Side-chain choices in a minibinder against an Alistipes chromosome-partitioning ATPase

The chemical problem at this site is how to cover hydrophobic side chains that lie among charged ones. The target, an ATPase involved in chromosome partitioning from Alistipes, presents a mostly helical surface where leucine, valine, methionine and phenylalanine mix with lysine, arginine and acidic residues. A binder has to bury the former without leaving the latter short of water or polar partners.

Target sequence: MMEPVNISICNQKGGIGKSTFTVLLASYLHYTLGHDVLVVDCDYPQWSIHAQRERELAVVEHSDYYKLMMVRQFKATGRKLWPLLKCMPPEAPEEVERIRQNGYLPRVILYDLPGTVNAGGVIRILSSLDAVFIPLKADKLVMESSLTFARGIEHGFVQDKDTSLQAAHLFWTMIDRRERTPLYDQYEAIIHKLGLSLMATHVPFRSKFNKELLPDGSGICRSTLLAPERIFAREAQIEALAAEILEILKIR

Starting binder, 64 residues: DDDDDFDIEDVLLFAALFSDYFKFDGYEDDGITERDPDEIVFDFYRRDDDGNRIFVRRFVFRLR

In silico complex, binder last:
């Protein structure tokens, strides 16, 4: 019997895409690849993922187009909506157990955490994760914050034998054509010197990462209800990111 | 007008999408309700602290 893998895409700096990547990864894993996913929104007080799903359902109420697309996805994949828990961090372990006792057995549990480790209950969640994934942007202030956070996770959890956390993995995001500079080489040398893990996948900058379901029925990019379009997932490196994460987690 | 019209199977499948979601996000439903003329409604509710049902959301389908 397989136990669920518990992960988080996390950082302390806002605007770097933790909730965005959580939704994209959850929907790609669940709808496109067919792994049972549970998402736990612990991002008090923003509740970004919960709020997004509520906005999406409001759009669907008034769109026969999206209703039909959801039916087509279900027919093609057999996949119902991935469950979404909204709870304060201290409540998350009991809420996850409740879902499992009610017969939903996820393969992957994704936690969207508050931006500070000091929030109540966040330390307990981090201690129970199997891995964390830390998005990086080649920006001095963001980089300093992200490396400080990654080192704190490494020293406070990964190196602590009393926690389940096996590794923290950094990955580049928001790469565009203007970012081909020696700066990436310099930061990668620093990451290596610090002994931190850097993933091979580089996620480009795409404005479509911010594109939710629109009333006009335009293409599906970031949705909690529908898989991202395959061309978008490939060109935005969501496909590659998911594959590398699954390899790290030994899921197949 | 048949581009976005539904048959009954589509409506049943749409409702089934939410079955795991409702167990865990606190919503309830009464299944689907047929209304004249050939309109089907799927309503969501939740419970307040006193056990009263509060209407949350409605999906409407016109049958083909």
């Amino acid at each position: 019997m397989m136990e669920p893998v518990n992960i988080s895409i996390c950082n302390q700096k806002g605007g770097i895409g933790k909730s965005t990547f959580t939704v994209l990864l959850a929907s790609y894993l669940h709808y496109t690849l067919g792994h049972d996913v549970l998402v736990v929104d612990c991002d008090y007080p923003q509740w970004s993922i919960h709020a997004q799903r509520e906005r999406e359902l409001a759009v669907v109420e008034h769109s026969d187009y999206y209703k039909l697309m959801m039916v087509r996805q279900f027919k093609a994949t057999g996949r119902k909506l991935w469950p979404l828990l909204k709870c304060m961090p201290p409540e998350a372990p009991e809420e996850v157990e409740r879902i499992r006792q009610n017969g939903y057995l996820p393969r992957v549990i994704l936690y969207d955490l508050p931006g500070t480790v000091n929030a109540g209950g966040v330390i307990r969640i981090l201690s129970s994760l199997d891995a964390v994934f830390i998005p990086l942007k080649a920006d001095k202030l963001v980089m300093e914050s992200s490396l400080t956070f990654a080192r704190g996770i490494e020293h406070g959890f990964v190196q602590d034998k009393d926690t389940s956390l096996q590794a923290a993995h950094l990955f580049w995001t928001m790469i565009d054509r203007r970012e081909r500079t020696p700066l990436y080489d310099q930061y990668e040398a620093i990451i290596h010197k610090l002994g931190l893990s850097l993933m091979a996948t580089h996620v480009p900058f795409r404005s479509k990462f911010n594109k939710e379901l629109l009333p006009d029925g335009s293409g599906i990019c970031r949705s909690t209800l529908l898989a991202p379009e395959r061309i978008f997932a490939r060109e935005a490196q969501i496909e590659a990111l998911a594959a590398e994460i699954l390899e790290i987690l030994k899921i197949r | 007008d048949d581009d976005d019209d539904f048959d009954i199977e589509d409506v049943l499948l749409f409702a089934a999408l939410f079955s795991d979601y409702f167990k865990f996000d606190g919503y309830e439903d009464d299944g689907i309700t047929e209304r004249d003329p050939d309109e089907i409604v799927f309503d969501f509710y939740r419970r307040d602290d006193d056990g009263n049902r509060i209407f949350v959301r409605r999906f409407v389908f016109r049958l083909r």

Every structure and binding outcome here came from computation, and none was measured. Each variant was made from the best design so far, called the working design, and compared with it. All substitutions were in the binder.

1. The first variant combined D2N, D10E and L17F. Loop residue Asp2 had no stable contact. In helix 1, Asp10 touched target Val71 and formed a salt bridge with Lys75, while Leu17 lay against target Met70, Phe74 and Lys80 and shared a backbone hydrogen bond with Leu81. The combination was predicted to be beneficial and became the working design. Phe17 kept the leucine's contacts and added packing against target Tyr31 and Leu81, Glu10 lost the salt bridge, and Asn2 remained free. The ring probably filled the hydrophobic patch more completely, although its effect was not isolated.

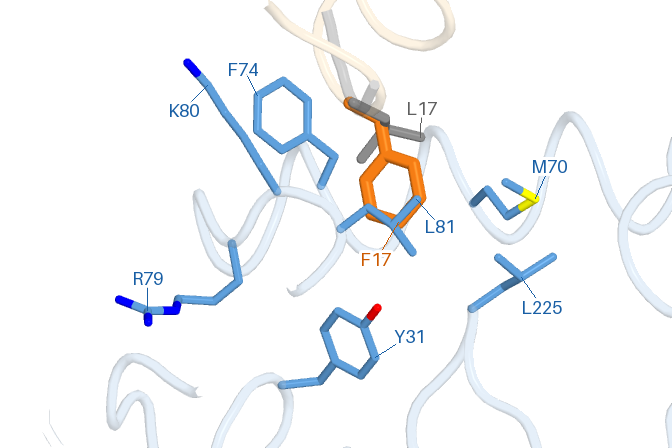
L17F, with the old side chain in gray, the new one in orange, and target residues including Tyr31, Met70, Phe74 and Leu81 in blue. Here and below, any dashes link polar atoms that lie close in one sampled model; the description keeps to bonds found in a majority of the models.

2. R57H changed a strand 3 arginine that formed salt bridges with target Glu54 and Glu61 and rested against Leu57, Ala58 and Glu61. This substitution was predicted to be beneficial and was carried forward. His57 packed against target Leu57 and Glu61 and hydrogen-bonded to the latter. A compact polar ring may cost less to immobilize than a flexible arginine, but the contacts alone did not explain a gain that came with losing salt bridges.

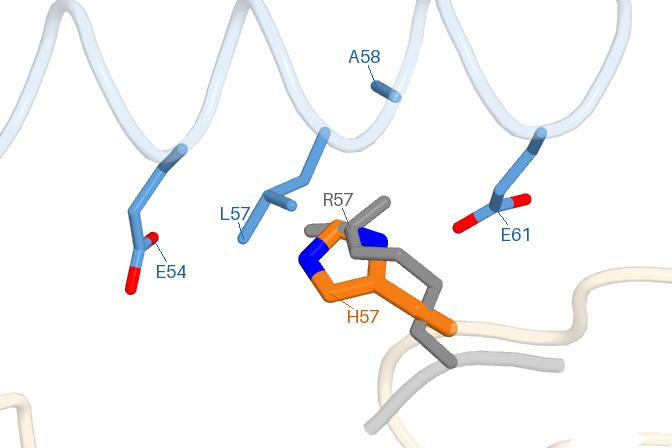
R57H beside target Glu54, Leu57, Ala58 and Glu61.

3. D3N removed a charge from the N-terminal loop, where Asp3 had no lasting contact with the target. The predicted effect was neutral, so the working design stood. Asn3 found no partner either, which probably explained the indifference.

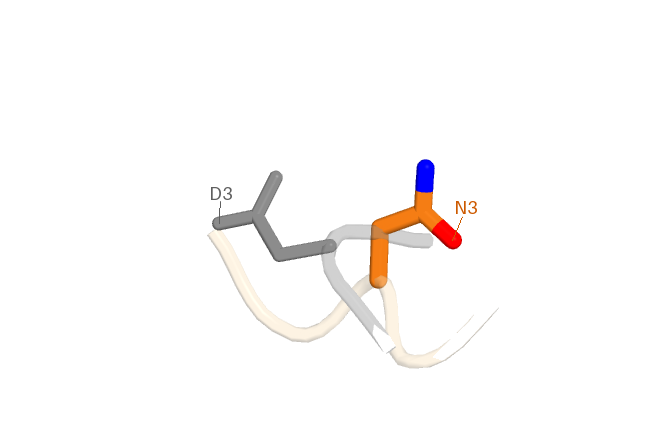
D3N, with no target residue near enough to be drawn.

4. Y21G removed a helix 2 side chain that lay against target Gly103 and Tyr104 and hydrogen-bonded to the Gly103 backbone. It was predicted to be strongly deleterious and was discarded. Gly21 only grazed target Pro83. Lost packing was the likely cause, and glycine's flexibility may also have loosened the helix.

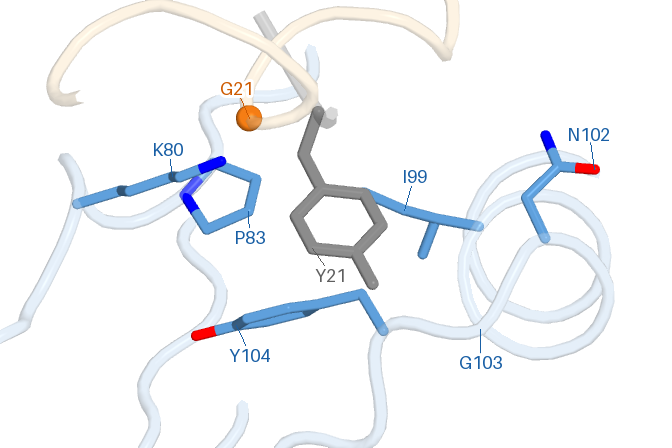
Y21G near target Pro83, Gly103 and Tyr104.

5. S19G and D20Q altered the loop between helices 1 and 2, where Ser19 hydrogen-bonded to target Lys80 and Asp20 brushed the same lysine. Together they were predicted to be strongly deleterious, and neither was kept. The variant could not be placed reliably on the target, so its contacts were unknown. Removing both a hydroxyl and a negative charge beside the lysine may have been responsible, as may a floppier loop.

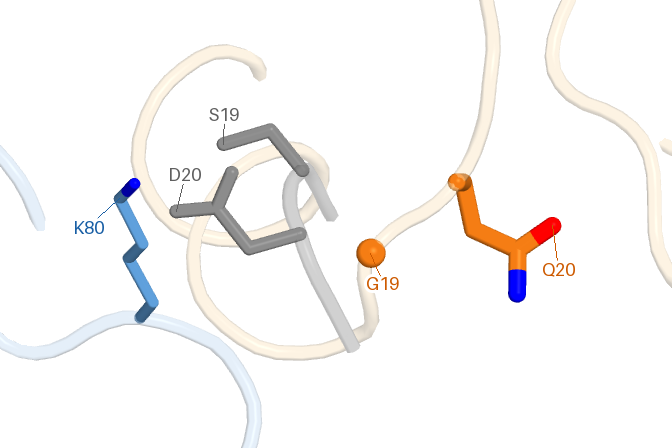
S19G and D20Q laid onto the working design's pose beside target Lys80.

6. F6R was paired with V60D. Loop residue Phe6 packed against target Asp64, Lys67 and Leu68, and the binder's Val60, in strand 3, hydrogen-bonded through its backbone to target Lys67. The pair was predicted to be strongly deleterious and was dropped. No dependable binding mode emerged. Both changes put a charge in place of a hydrophobic group, and aspartate also suits strands poorly, so either could have done the damage.

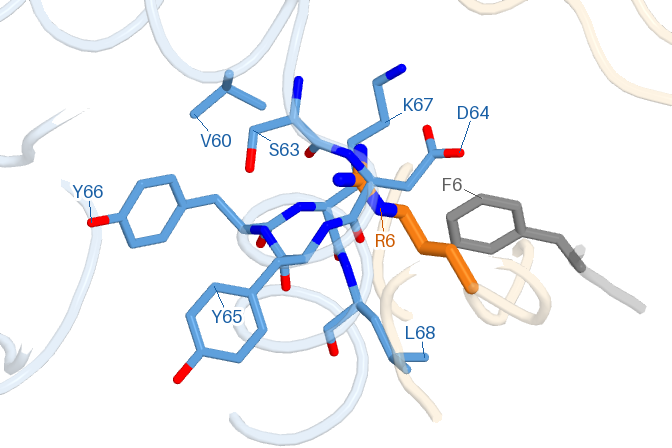
F6R superimposed on the working design's pose near target Asp64, Lys67 and Leu68.

7. This variant carried D3N, F24L and D25S. Asp3 had no steady partner. In helix 2, Phe24 contacted target Ile99 and Asn102, while Asp25 formed a salt bridge with target Arg53, touched Leu84 and hydrogen-bonded to its backbone. A strongly deleterious effect was predicted, and the working design was retained. The variant's pose was uncertain. Since D3N alone had been neutral, the smaller side chain at position 24 and the lost carboxylate at 25 were the likelier causes, singly or together.

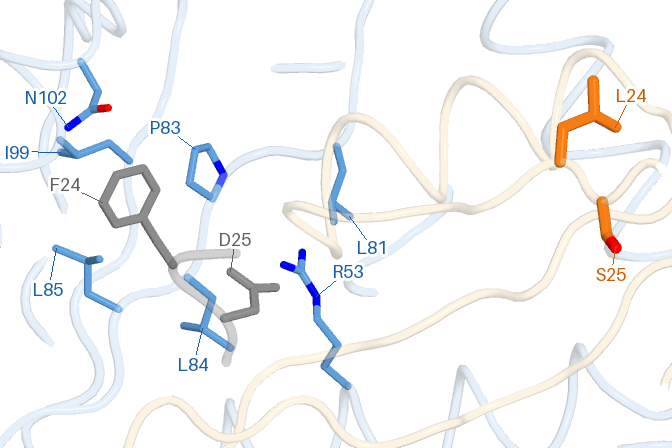
F24L and D25S laid onto the working design's pose near target Arg53, Leu84, Ile99 and Asn102.

8. D4I and D20E changed two loop aspartates. Asp4 sat near the like charge of target Asp64, and Asp20 made only glancing contact with target Lys80. The variant was predicted to be beneficial and became the working design. Ile4 packed against target Asp64 and Leu68 and made a backbone hydrogen bond to Asp64. Glu20 formed a salt bridge with target Lys80, which the binder's Tyr21 now also touched. Relief of repulsion and the glutamate's extra reach were both plausible contributors, but could not be separated.

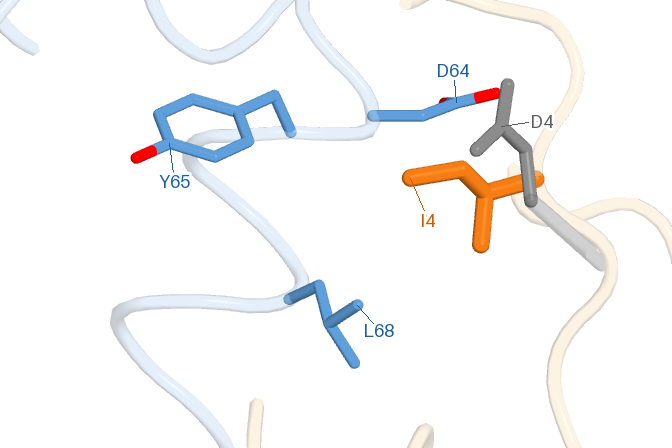
D4I beside target Asp64, Tyr65 and Leu68.

9. L13F, D25N and V60P came together. Leu13 in helix 1 lay against target Val71, Phe74 and Lys75, Asp25 engaged target Arg53 and Leu84, and the backbone of binder Val60 bonded to target Lys67. The set was predicted to be strongly deleterious and was rejected. With no trustworthy pose, the cause remained open: phenylalanine might have crowded the target helix, asparagine could not form a salt bridge, and proline, which lacks a backbone NH, might have disrupted the strand.

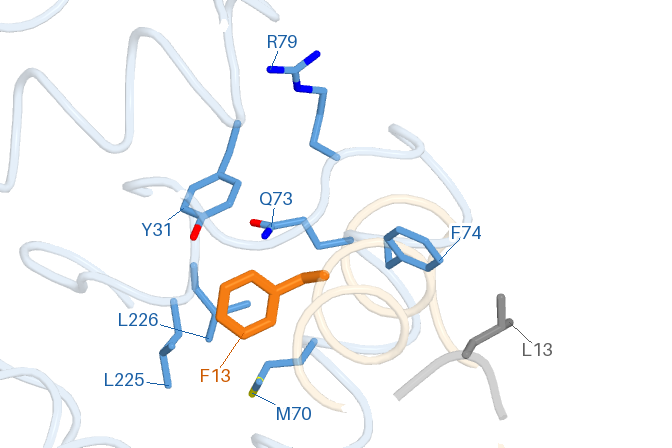
L13F superimposed on the working design's pose near target Met70, Gln73 and Phe74.

10. F14I was combined with E20Y. Phe14 in helix 1 nestled among target Val60, Lys67, Met70 and Val71, and Glu20 paired with target Lys80. Predicted to be strongly deleterious, this variant was set aside. Its position on the target was unresolved. The smaller, beta-branched isoleucine may have underfilled the hydrophobic patch, while tyrosine offered the lysine no negative charge.

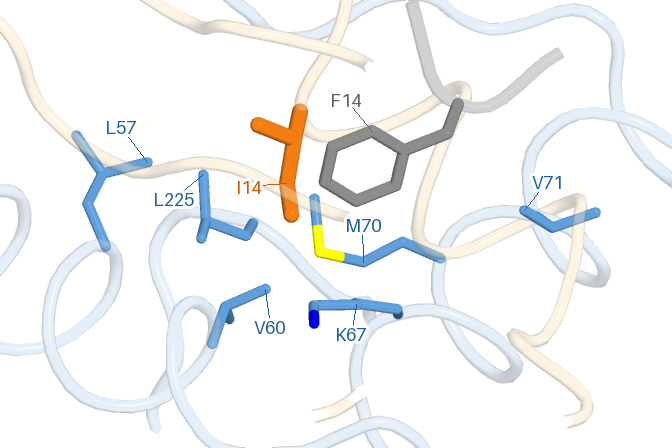
F14I laid onto the working design's pose among target Val60, Lys67, Met70 and Val71.

11. D3N was tried again, now that Asp3 lightly touched target Asp64. It was predicted to be neutral and was not adopted. Asn3 made a backbone hydrogen bond to target Asp64, and the binder's His57 gained contact with target Ala58. An extra hydrogen bond near a flexible chain end may be worth little, since water competes for it.

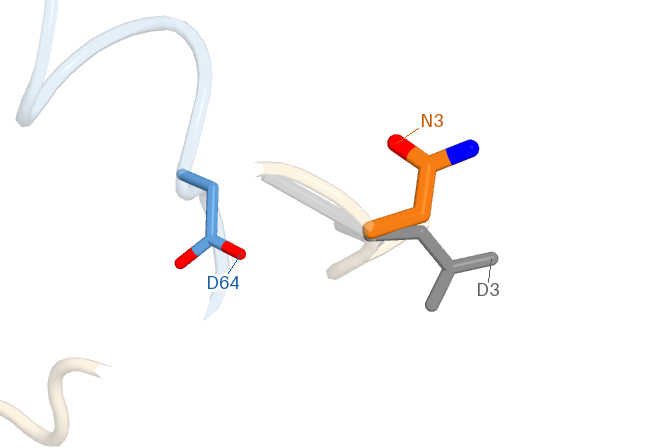
D3N beside target Asp64.

12. V60T changed the strand 3 valine whose backbone bonded to target Lys67. The prediction was neutral, and valine stayed. Thr60 preserved that bond, probably because the contact used the main chain and threonine shares valine's strand-friendly branched shape.

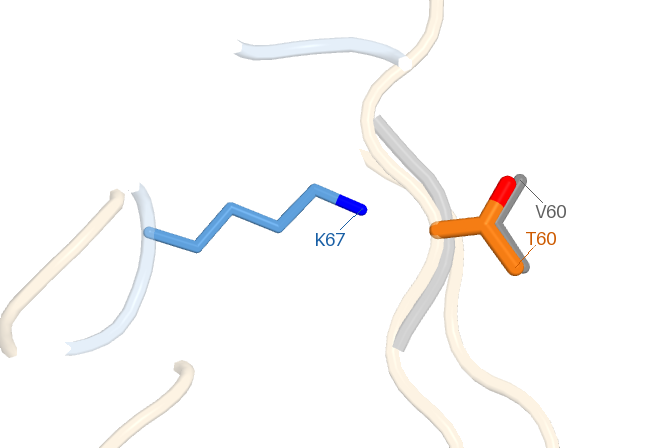
V60T beside target Lys67.

13. F17W enlarged the helix 1 residue that contacted target Tyr31, Met70, Phe74, Lys80, Leu81 and Leu225 and shared a backbone hydrogen bond with Leu81. The substitution was predicted to be strongly deleterious, so phenylalanine remained. Trp17 bonded to the backbone of target Arg79 but lost Tyr31, Leu225 and the Leu81 hydrogen bond. Binder residues Leu13, Ala16 and Ser19 also lost their respective contacts with target Val71, Phe74 and Lys80, although binder Arg58 gained a backbone bond to target Glu61. The indole was apparently too large to fit without shifting its neighbors.

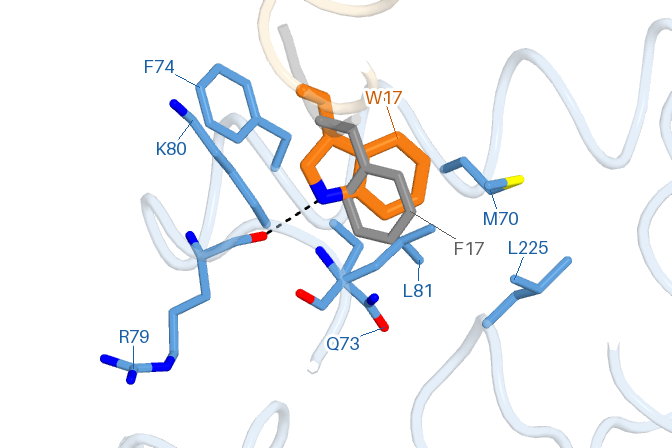
F17W among target Met70, Phe74, Arg79, Lys80 and Leu81.

14. Y21R replaced the helix 2 tyrosine, which by then rested against target Lys80, Pro83 and Tyr104. This exchange was predicted to be neutral, leaving the working design unchanged. Arg21 kept those contacts, touched target Leu81 and hydrogen-bonded to its backbone, while binder Phe24 reached target Tyr104. Taken with Y21G, this suggested that the position needed a substantial side chain, though not necessarily an aromatic one.

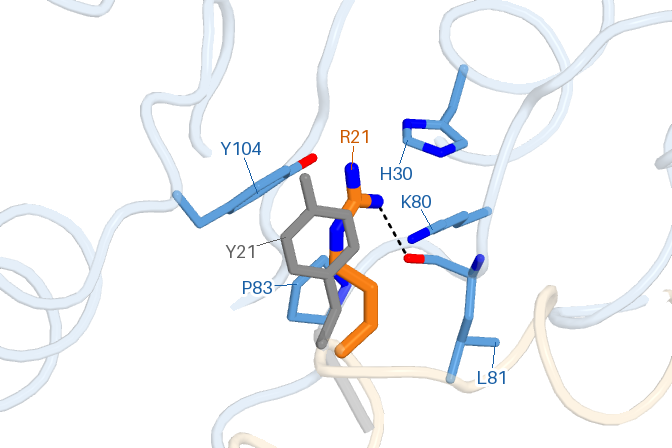
Y21R near target Lys80, Leu81, Pro83 and Tyr104.

15. E20H, F24W and F61E were made together. Glu20 paired with target Lys80, Phe24 contacted target Pro83, Ile99 and Asn102, and Phe61 in strand 3 lay against target Lys67. The combination was predicted to be strongly deleterious and was not kept. No reliable complex was obtained. A lost salt bridge, an oversized ring at 24 or lost aromatic packing at 61 could each have contributed.

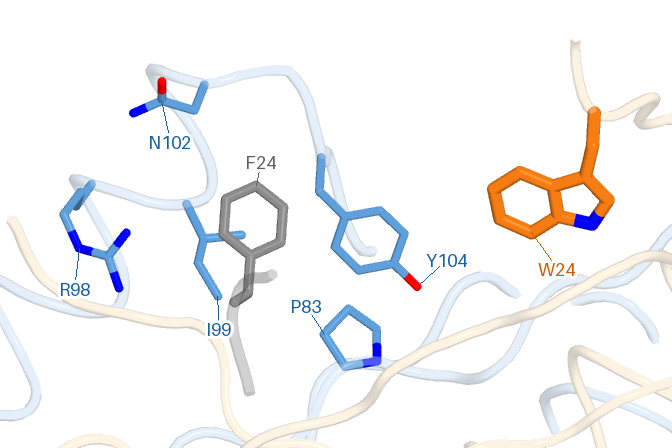
F24W superimposed on the working design's pose near target Pro83, Ile99 and Asn102.

The best design overall was variant 8, carrying D2N, D4I, D10E, L17F, D20E and R57H. It was predicted to be far better than the starting binder, and its interface was modelled with confidence.

Final sequence: DNDIDFDIEEVLLFAAFFSEYFKFDGYEDDGITERDPDEIVFDFYRRDDDGNRIFVHRFVFRLR

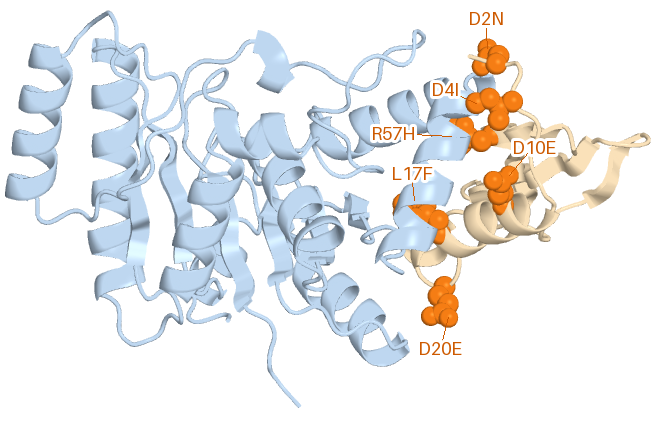
The whole final complex, with the target in pale blue, the binder in pale orange and side chains that differ from the start as orange spheres.

The predictions favored a hydrophobic center, with binder Leu13, Phe14, Phe17 and Phe18 covering the surface around target Met70, Val71, Phe74 and Leu81. Size mattered at position 17, where phenylalanine suited the site far better than tryptophan. Binder Ile4 and Phe6 extended the packing to target Leu68, and binder Phe59 and Phe61 lay against target Lys67. A large side chain at binder position 21, tyrosine or arginine, joined Phe24 around target Pro83.

Around that center, the favored design matched target Lys80 with Ser19 and Glu20, target Arg53 with Asp25, and target Glu54 and Glu61 with His57. Binder position 3 accepted aspartate or asparagine, and position 60 valine or threonine. The clearest things to avoid were glycine at 21 and tryptophan at 17. The predictions also disfavored variants that replaced Phe6, Phe14 or Phe24, removed the partners of target Lys80 or Arg53, or put aspartate or proline at binder position 60, although those warnings rested on combined substitutions.